Student: Which surface of the Leucobacter tail terminator does this nanobody cover?

Target: MSEFDAVRSLLADQPMLSGRVKDTAVTDRGEVVRDNYVVLFGAGPDELDDARYGSIPRPESDAEFEFPGRAVGTDPEAVRLILHAVRQVVGRKPLVAGRRCDPVVVDFDSVKVDNSVSPPLYFSDFWVRFWSRRA

Starting nanobody: QVQLQESGGGLVQAGGSLRLSCAASGSIYSNYVLGWYRQAPGKQRELVAVILSSITLNADSVKGRFTISRDNAKNTVYLQMDSLRPEDTAVYYCNAEDLSDVPIDYWGQGTQVTVSS

Predicted starting complex, target first:
Amino acid sequence: MSEFDAVRSLLADQPMLSGRVKDTAVTDRGEVVRDNYVVLFGAGPDELDDARYGSIPRPESDAEFEFPGRAVGTDPEAVRLILHAVRQVVGRKPLVAGRRCDPVVVDFDSVKVDNSVSPPLYFSDFWVRFWSRRA
Amino acid sequence: QVQLQESGGGLVQAGGSLRLSCAASGSIYSNYVLGWYRQAPGKQRELVAVILSSITLNADSVKGRFTISRDNAKNTVYLQMDSLRPEDTAVYYCNAEDLSDVPIDYWGQGTQVTVSS
Repeated sequence: MSEFDAVRSLLADQPMLSGRVKDTAVTDRGEVVRDNYVVLFGAGPDELDDARYGSIPRPESDAEFEFPGRAVGTDPEAVRLILHAVRQVVGRKPLVAGRRCDPVVVDFDSVKVDNSVSPPLYFSDFWVRFWSRRA
Repeated sequence: QVQLQESGGGLVQAGGSLRLSCAASGSIYSNYVLGWYRQAPGKQRELVAVILSSITLNADSVKGRFTISRDNAKNTVYLQMDSLRPEDTAVYYCNAEDLSDVPIDYWGQGTQVTVSS
């Protein structure tokens, strides 16, 4: 289980987010998902000790991870309730075999409107950060 | 400052219903997330339902059975619990959380709900 999978599991284990953690913002038919949910994106480049991708063996070093996510809702208040649930993971430690993870922190952006769809959807970006250390 | 007081708990047979009330003394502003948590013996406290303005979310375990609502005129939050099961047995806590940059939350003392089979 990767650091990404561990964070995804922390989110999905929240009672309010059970069934609301999605892999994509569109249906199988390519239609925009109109629901109250969260998507977690894979890691971009880690600014420190990002040796976790490619052929490098699972690490001998500590690394900081940052996973972008997006809370989406049909109303601004729905987004705020989704964010409230995301906030419940703050201070929890991702469980990754062979690693010692620090408690996560989460940074939140403001709620914004997506006018590219009709009726509009609302969203807020967030970032889950933590150090994953050698055991 | 907000003080919260739960009421409406008790003993009920499985399949029955109860309505919990949470009376607030003090201002509950529109940006507060109001919620019900529960804690069964030997278990962690878990969130059951939340309301912000008129928008609600329920935990998956109580979806379709429990309904959170609020009455602003009475400064009161309700949890309607239908189709009760023995696993719903717990102390139920009312919570109000300010979604400001430094969250402040307020808790009631709890009310016992016991569901017999």

Tutor: A mostly helical patch, around the target's E77 to H84 and nearby P15 and M16. Numbering is sequential along each chain, with no antibody scheme. All structures and binding outcomes here come from computation, not experiment. Each mutant is compared with the reference, the best design so far.

Student: What does N58->I do?

Tutor: Its predicted effect is negative. N58, in CDR2, only grazes the target's P15 and M16, yet isoleucine leaves the nanobody without a reliable placement. Such light contact doesn't explain the loss.

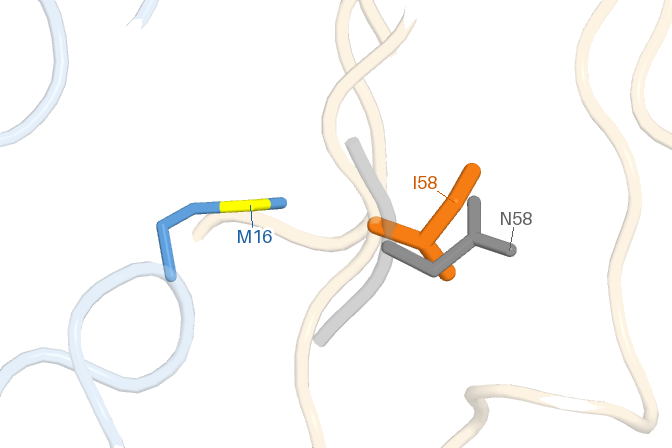
N58->I near the target's M16, with the old side chain gray, the new one orange and target residues blue. The close-ups each come from a single predicted structure, whose polar contacts are dashed; the text counts only contacts that most of the models share.

Student: And L57->W/A59->Y?

Tutor: Strongly negative, in the prediction. In CDR2, L57 rests against the target's L81 and I82, and A59 against its P15. With both aromatics, no dependable pose emerges. Crowding is plausible, though neither substitution can be singled out.

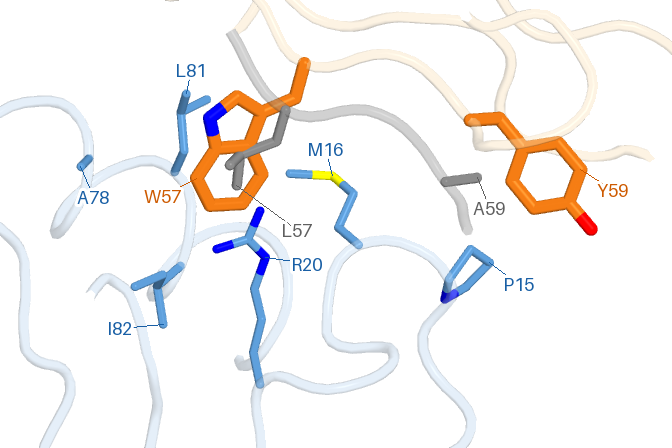
L57->W/A59->Y with the target's P15, M16, R20, A78, L81 and I82.

Student: What about L52->D?

Tutor: The modelled effect is negative. L52 in CDR2 lies against the target's E77, R80 and L81, and with aspartate the pose becomes uncertain. Aspartate could in principle pair with R80, but it offers less nonpolar surface and may repel E77.

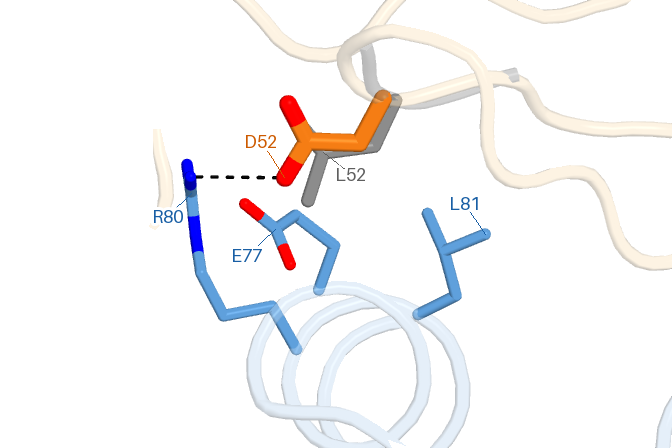
L52->D beside the target's E77, R80 and L81.

Student: How does L99->I fare?

Tutor: It has a large negative predicted effect. L99 in CDR3 brushes the target's R80, H84 and R87, while the mutant finds no convincing position. Isoleucine branches closer to the backbone, which might disturb the loop.

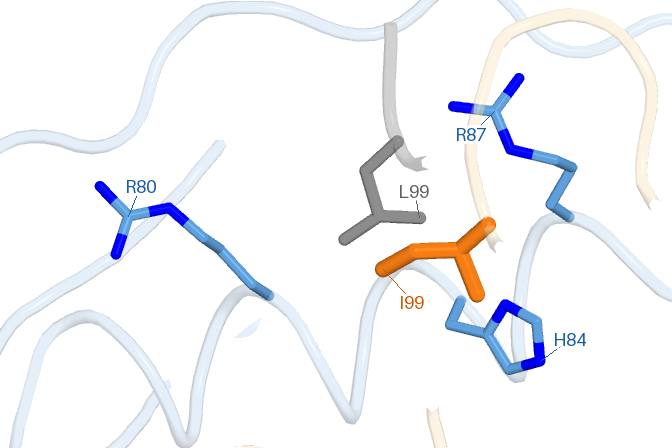
L99->I near the target's R80, H84 and R87.

Student: And V33->L/L52->G?

Tutor: The prediction is sharply negative. V33 in CDR1 sits against the target's L81 and H84, and L52 also covers L81. The mutant has no trustworthy pose. Glycine removes a side chain while leucine adds bulk, and either could spoil the fit.

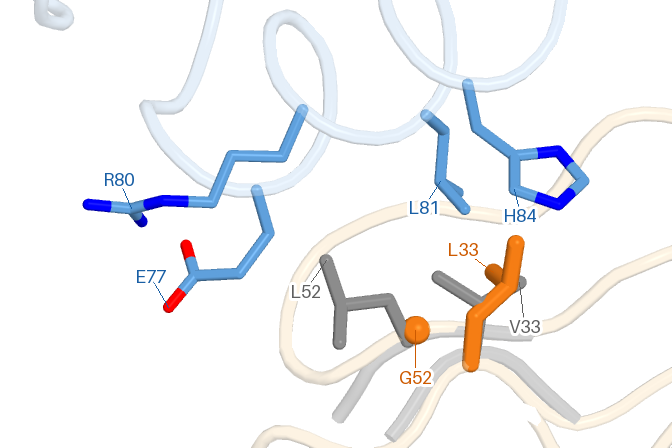
V33->L/L52->G laid onto the reference pose, with the target's E77, R80, L81 and H84.

Student: What happens with L57->D?

Tutor: A strongly negative effect is predicted. Leucine's contact with the target's L81 and I82 gives way to an uncertain placement. Burying a charge against those hydrophobic side chains is probably costly.

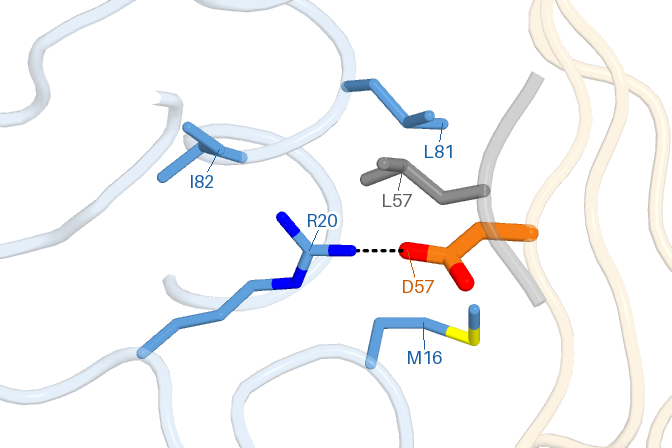
L57->D with the target's M16, R20, L81 and I82.

Student: And I55->N?

Tutor: The predicted effect is neutral. I55 in CDR2 touches the target's D75, E77, A78 and L81. Asparagine hydrogen-bonds to D75 and still touches the others. The nanobody's E97 gains a salt bridge to target R87, while A59 leaves target P15. These changes may cancel, and the reference keeps I55.

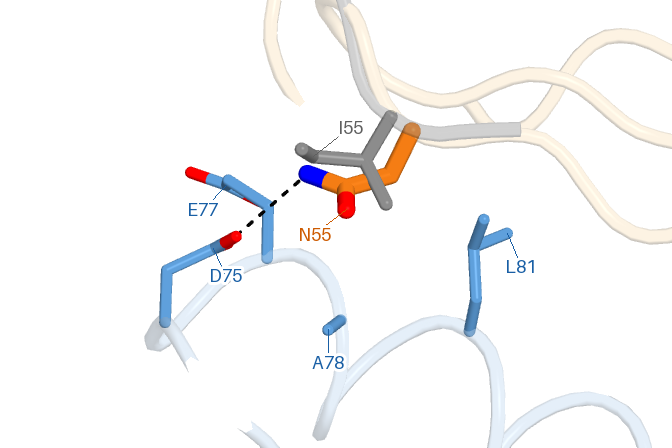
I55->N beside the target's D75, E77, A78 and L81.

Student: What does N58->D/E97->I give?

Tutor: A heavily negative prediction. E97 in CDR3 hydrogen-bonds to the target's H84, which isoleucine's side chain cannot do, and the pose is no longer reliable. The new charge at lightly engaged position 58 could also contribute.

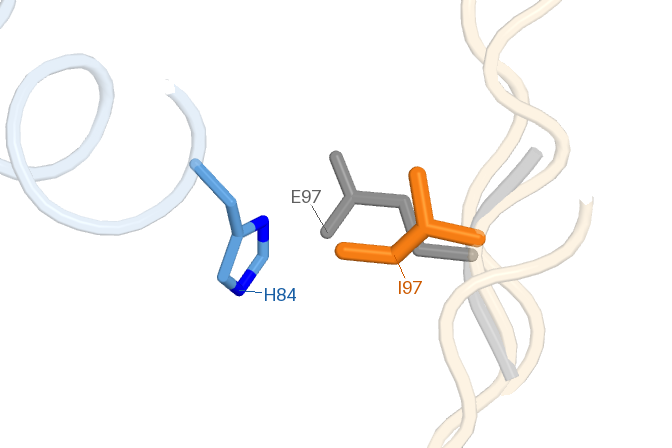
E97->I near the target's H84.

Student: How about L52->M?

Tutor: Its computed effect is strongly negative. Leucine fits against the target's E77, R80 and L81, but methionine yields no clear placement. Since both are nonpolar, shape seems to matter here too.

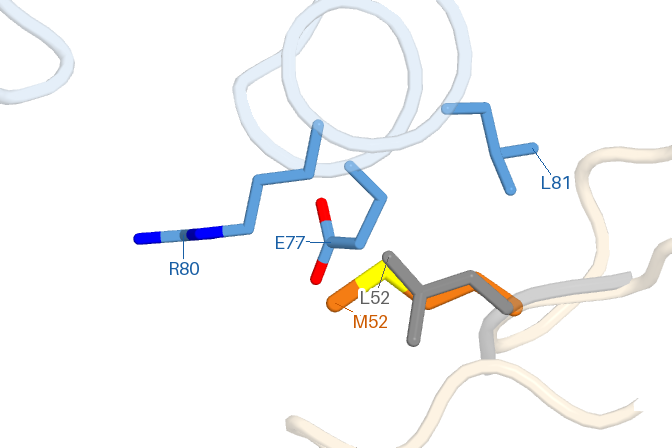
L52->M beside the target's E77, R80 and L81.

Student: And I51->V/L52->F?

Tutor: The pair comes out negative in the prediction. In CDR2, valine loses I51's faint touch on the target's L81, and phenylalanine keeps L81 but loses E77 and R80. The nanobody shifts: V50 and I55 leave L81, and V33 leaves target H84. Instead, E97 and L99 lean on H84 and L47 on target P15, apparently too little to compensate.

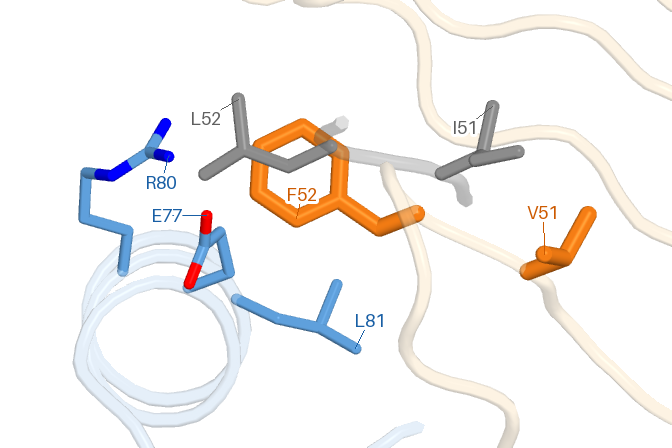
I51->V/L52->F with the target's E77, R80 and L81.

Student: What does L99->F do?

Tutor: The predicted effect is positive, making this the reference. Where leucine made only glancing contact, phenylalanine settles against the target's L83, H84, R87 and F108, and its backbone hydrogen-bonds to R80. The nanobody's E97 also gains a salt bridge to R87, and P103 rests against that arginine. The broad ring probably reaches surface that leucine and isoleucine cannot.

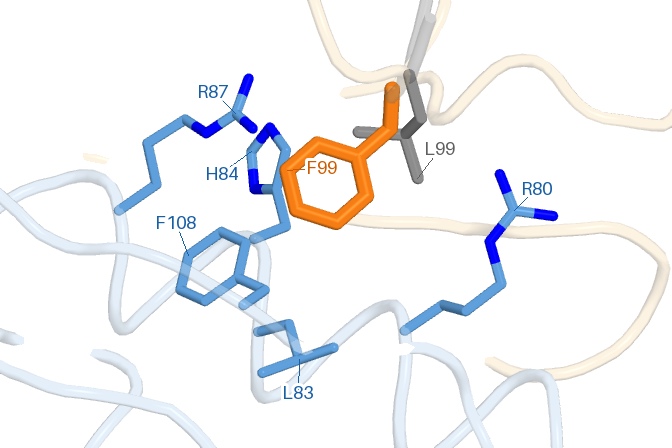
L99->F among the target's R80, L83, H84, R87 and F108.

Student: And T56->I?

Tutor: Here the modelled effect is strongly negative. Threonine and isoleucine at this CDR2 position both just skim the target's L81, so the contacts don't account for it.

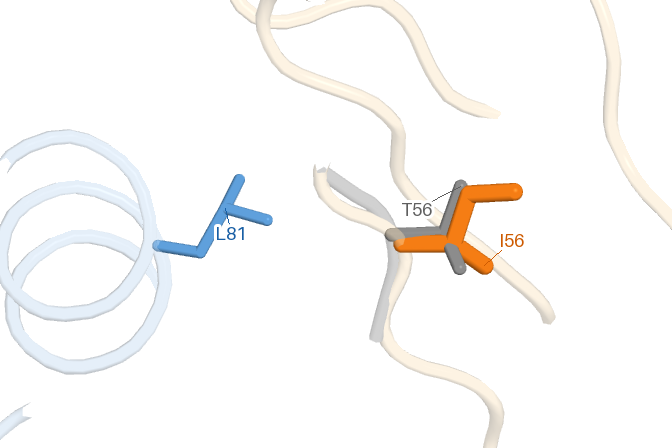
T56->I near the target's L81.

Student: What about I55->L/E97->L?

Tutor: Together they have a large negative predicted effect. I55 lies along the target's D75, E77, A78 and L81, and E97 bonds with its H84 and R87. The mutant cannot be placed with confidence. Losing glutamate's polar bonds is a plausible cause, though I55->L may share the blame.

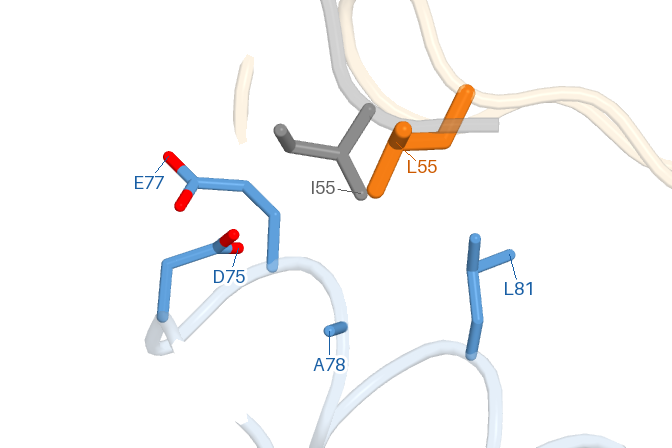
I55->L beside the target's D75, E77, A78 and L81.

Student: How does N58->Y/S100->D fare?

Tutor: The prediction is markedly negative. N58 grazes the target's M16 and R20, and the backbone of S100 in CDR3 hydrogen-bonds to its R87. No reliable pose remains, and this pair alone cannot show which substitution is responsible.

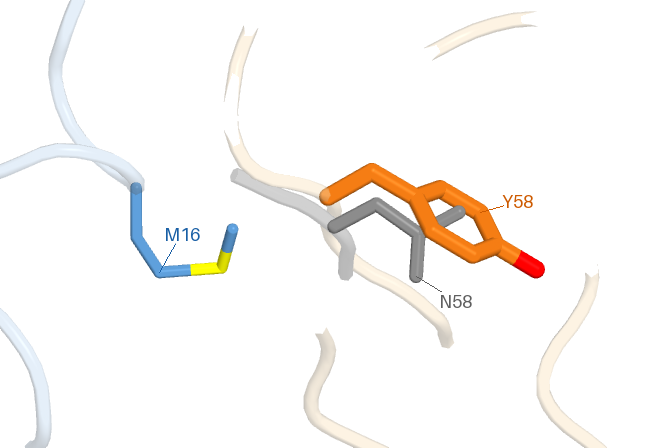
N58->Y near the target's M16.

Student: And V33->W/L57->D?

Tutor: A strongly negative effect is computed. V33 meets the target's L81 and H84, and L57 its M16, L81 and I82, but the mutant's placement is unresolved. L57->D was already damaging alone, so this says little about tryptophan.

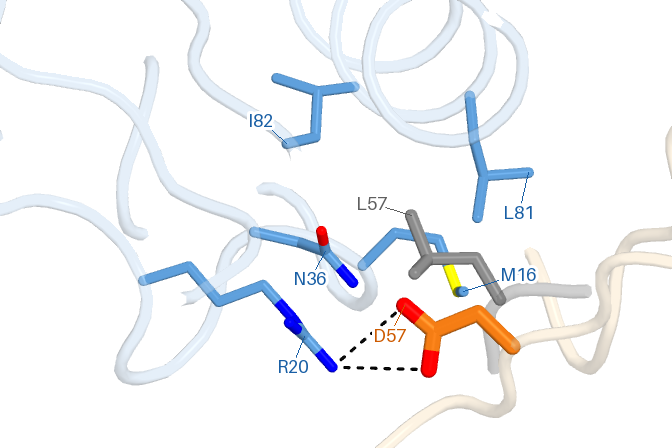
L57->D with the target's M16, R20, N36, L81 and I82.

Student: What does S53->K/V102->P give?

Tutor: A positive predicted effect, and both substitutions join the reference. S53 in CDR2 hardly reaches the target's E77, whereas lysine lies against it and forms a salt bridge. Position 102 in CDR3 makes no lasting contact either way, though proline may stiffen the loop. Framework Y37 gains hydrogen bonds to the target's H84 and Q88, while F99 loses its packing against L83, H84 and R87. The charge pairing is an appealing explanation, but neither substitution is tested alone.

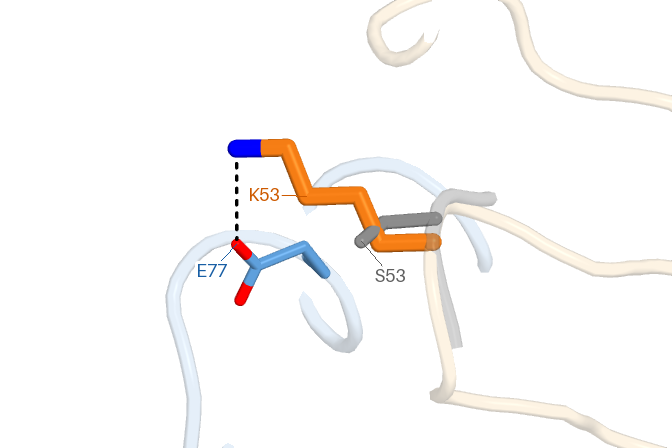
S53->K beside the target's E77.

Student: And N58->Y by itself?

Tutor: Its predicted effect is positive, so it is carried forward. Like asparagine, tyrosine only brushes the target's M16 and R20. E97 gains packing against target R87, but the contacts explain little. This casts suspicion on S100->D in the earlier pair, although the reference has since changed.

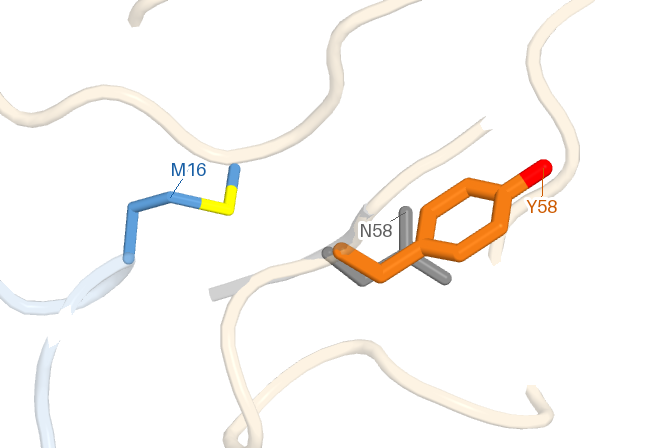
N58->Y close to the target's M16.

Student: What about L34->M/L52->W?

Tutor: The effect is predicted to be negative. Position 34 in CDR1 has no stable target contact with either residue. Tryptophan keeps leucine's contacts with the target's E77, R80 and L81, but the nanobody moves. Its L57 and Y58 engage target R20, and Y37 meets P15. Meanwhile V33 loses its contact and Y37 its hydrogen bond with target H84, and N31 loses a backbone hydrogen bond to R80. The bulky ring may force the shift, though methionine could contribute.

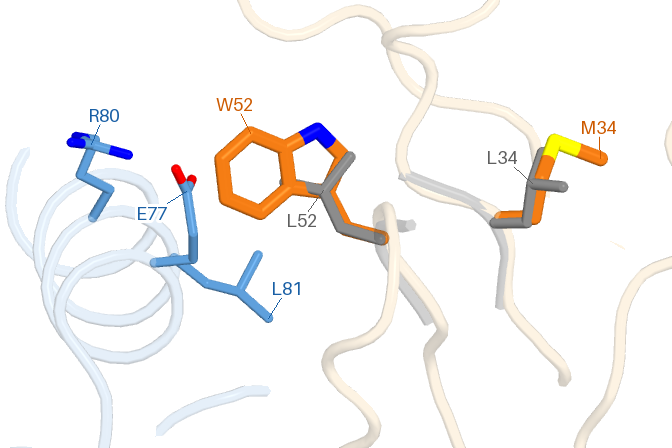
L34->M/L52->W with the target's E77, R80 and L81, the reference laid onto the new pose.

Student: Which design is best overall?

Tutor: The one carrying S53->K/N58->Y/L99->F/V102->P. It has a confidently modelled interface and a large positive predicted effect relative to the start.

Final nanobody: QVQLQESGGGLVQAGGSLRLSCAASGSIYSNYVLGWYRQAPGKQRELVAVILKSITLYADSVKGRFTISRDNAKNTVYLQMDSLRPEDTAVYYCNAEDFSDPPIDYWGQGTQVTVSS

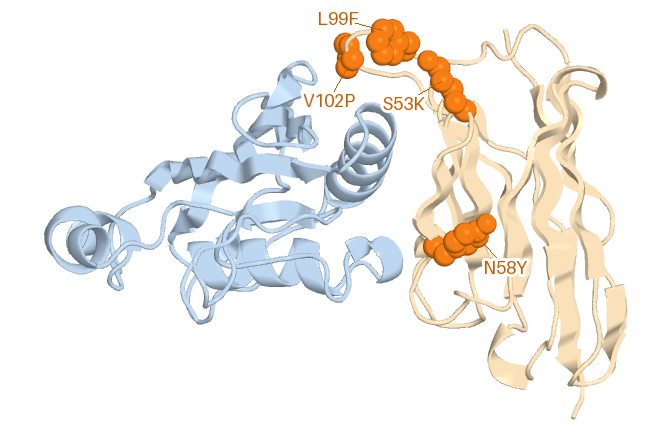
The whole final complex, with the target pale blue, the nanobody pale orange and side chains that differ from the start as orange spheres.

Student: So what does this target want from a binder?

Tutor: The predictions favor a hydrophobic center with polar partners around it. The nanobody's V33, V50, L52, I55 and L57 surround the target's L81, while L47 and A59 cover its M16 and P15. Leucine is preferred at 52 over everything tried, whereas 55 also accepts asparagine.

Around that center, they favor glutamate at 97 facing the target's R80, H84 and R87, with D105 also pairing with R87 and Y37 hydrogen-bonding to H84 and Q88. Lysine at 53 complements the target's E77, though its support comes only alongside P102. Aromatics suit two positions that begin with little contact: phenylalanine at 99, which ends up against the target's R80, and tyrosine at 58.

They disfavor aspartate at 52 or 57, methionine at 52, and isoleucine at 56, 58 or 99. Aromatics at 52, 57 or 59 and nonpolar replacements for E97 also look risky, though that evidence comes only from paired substitutions.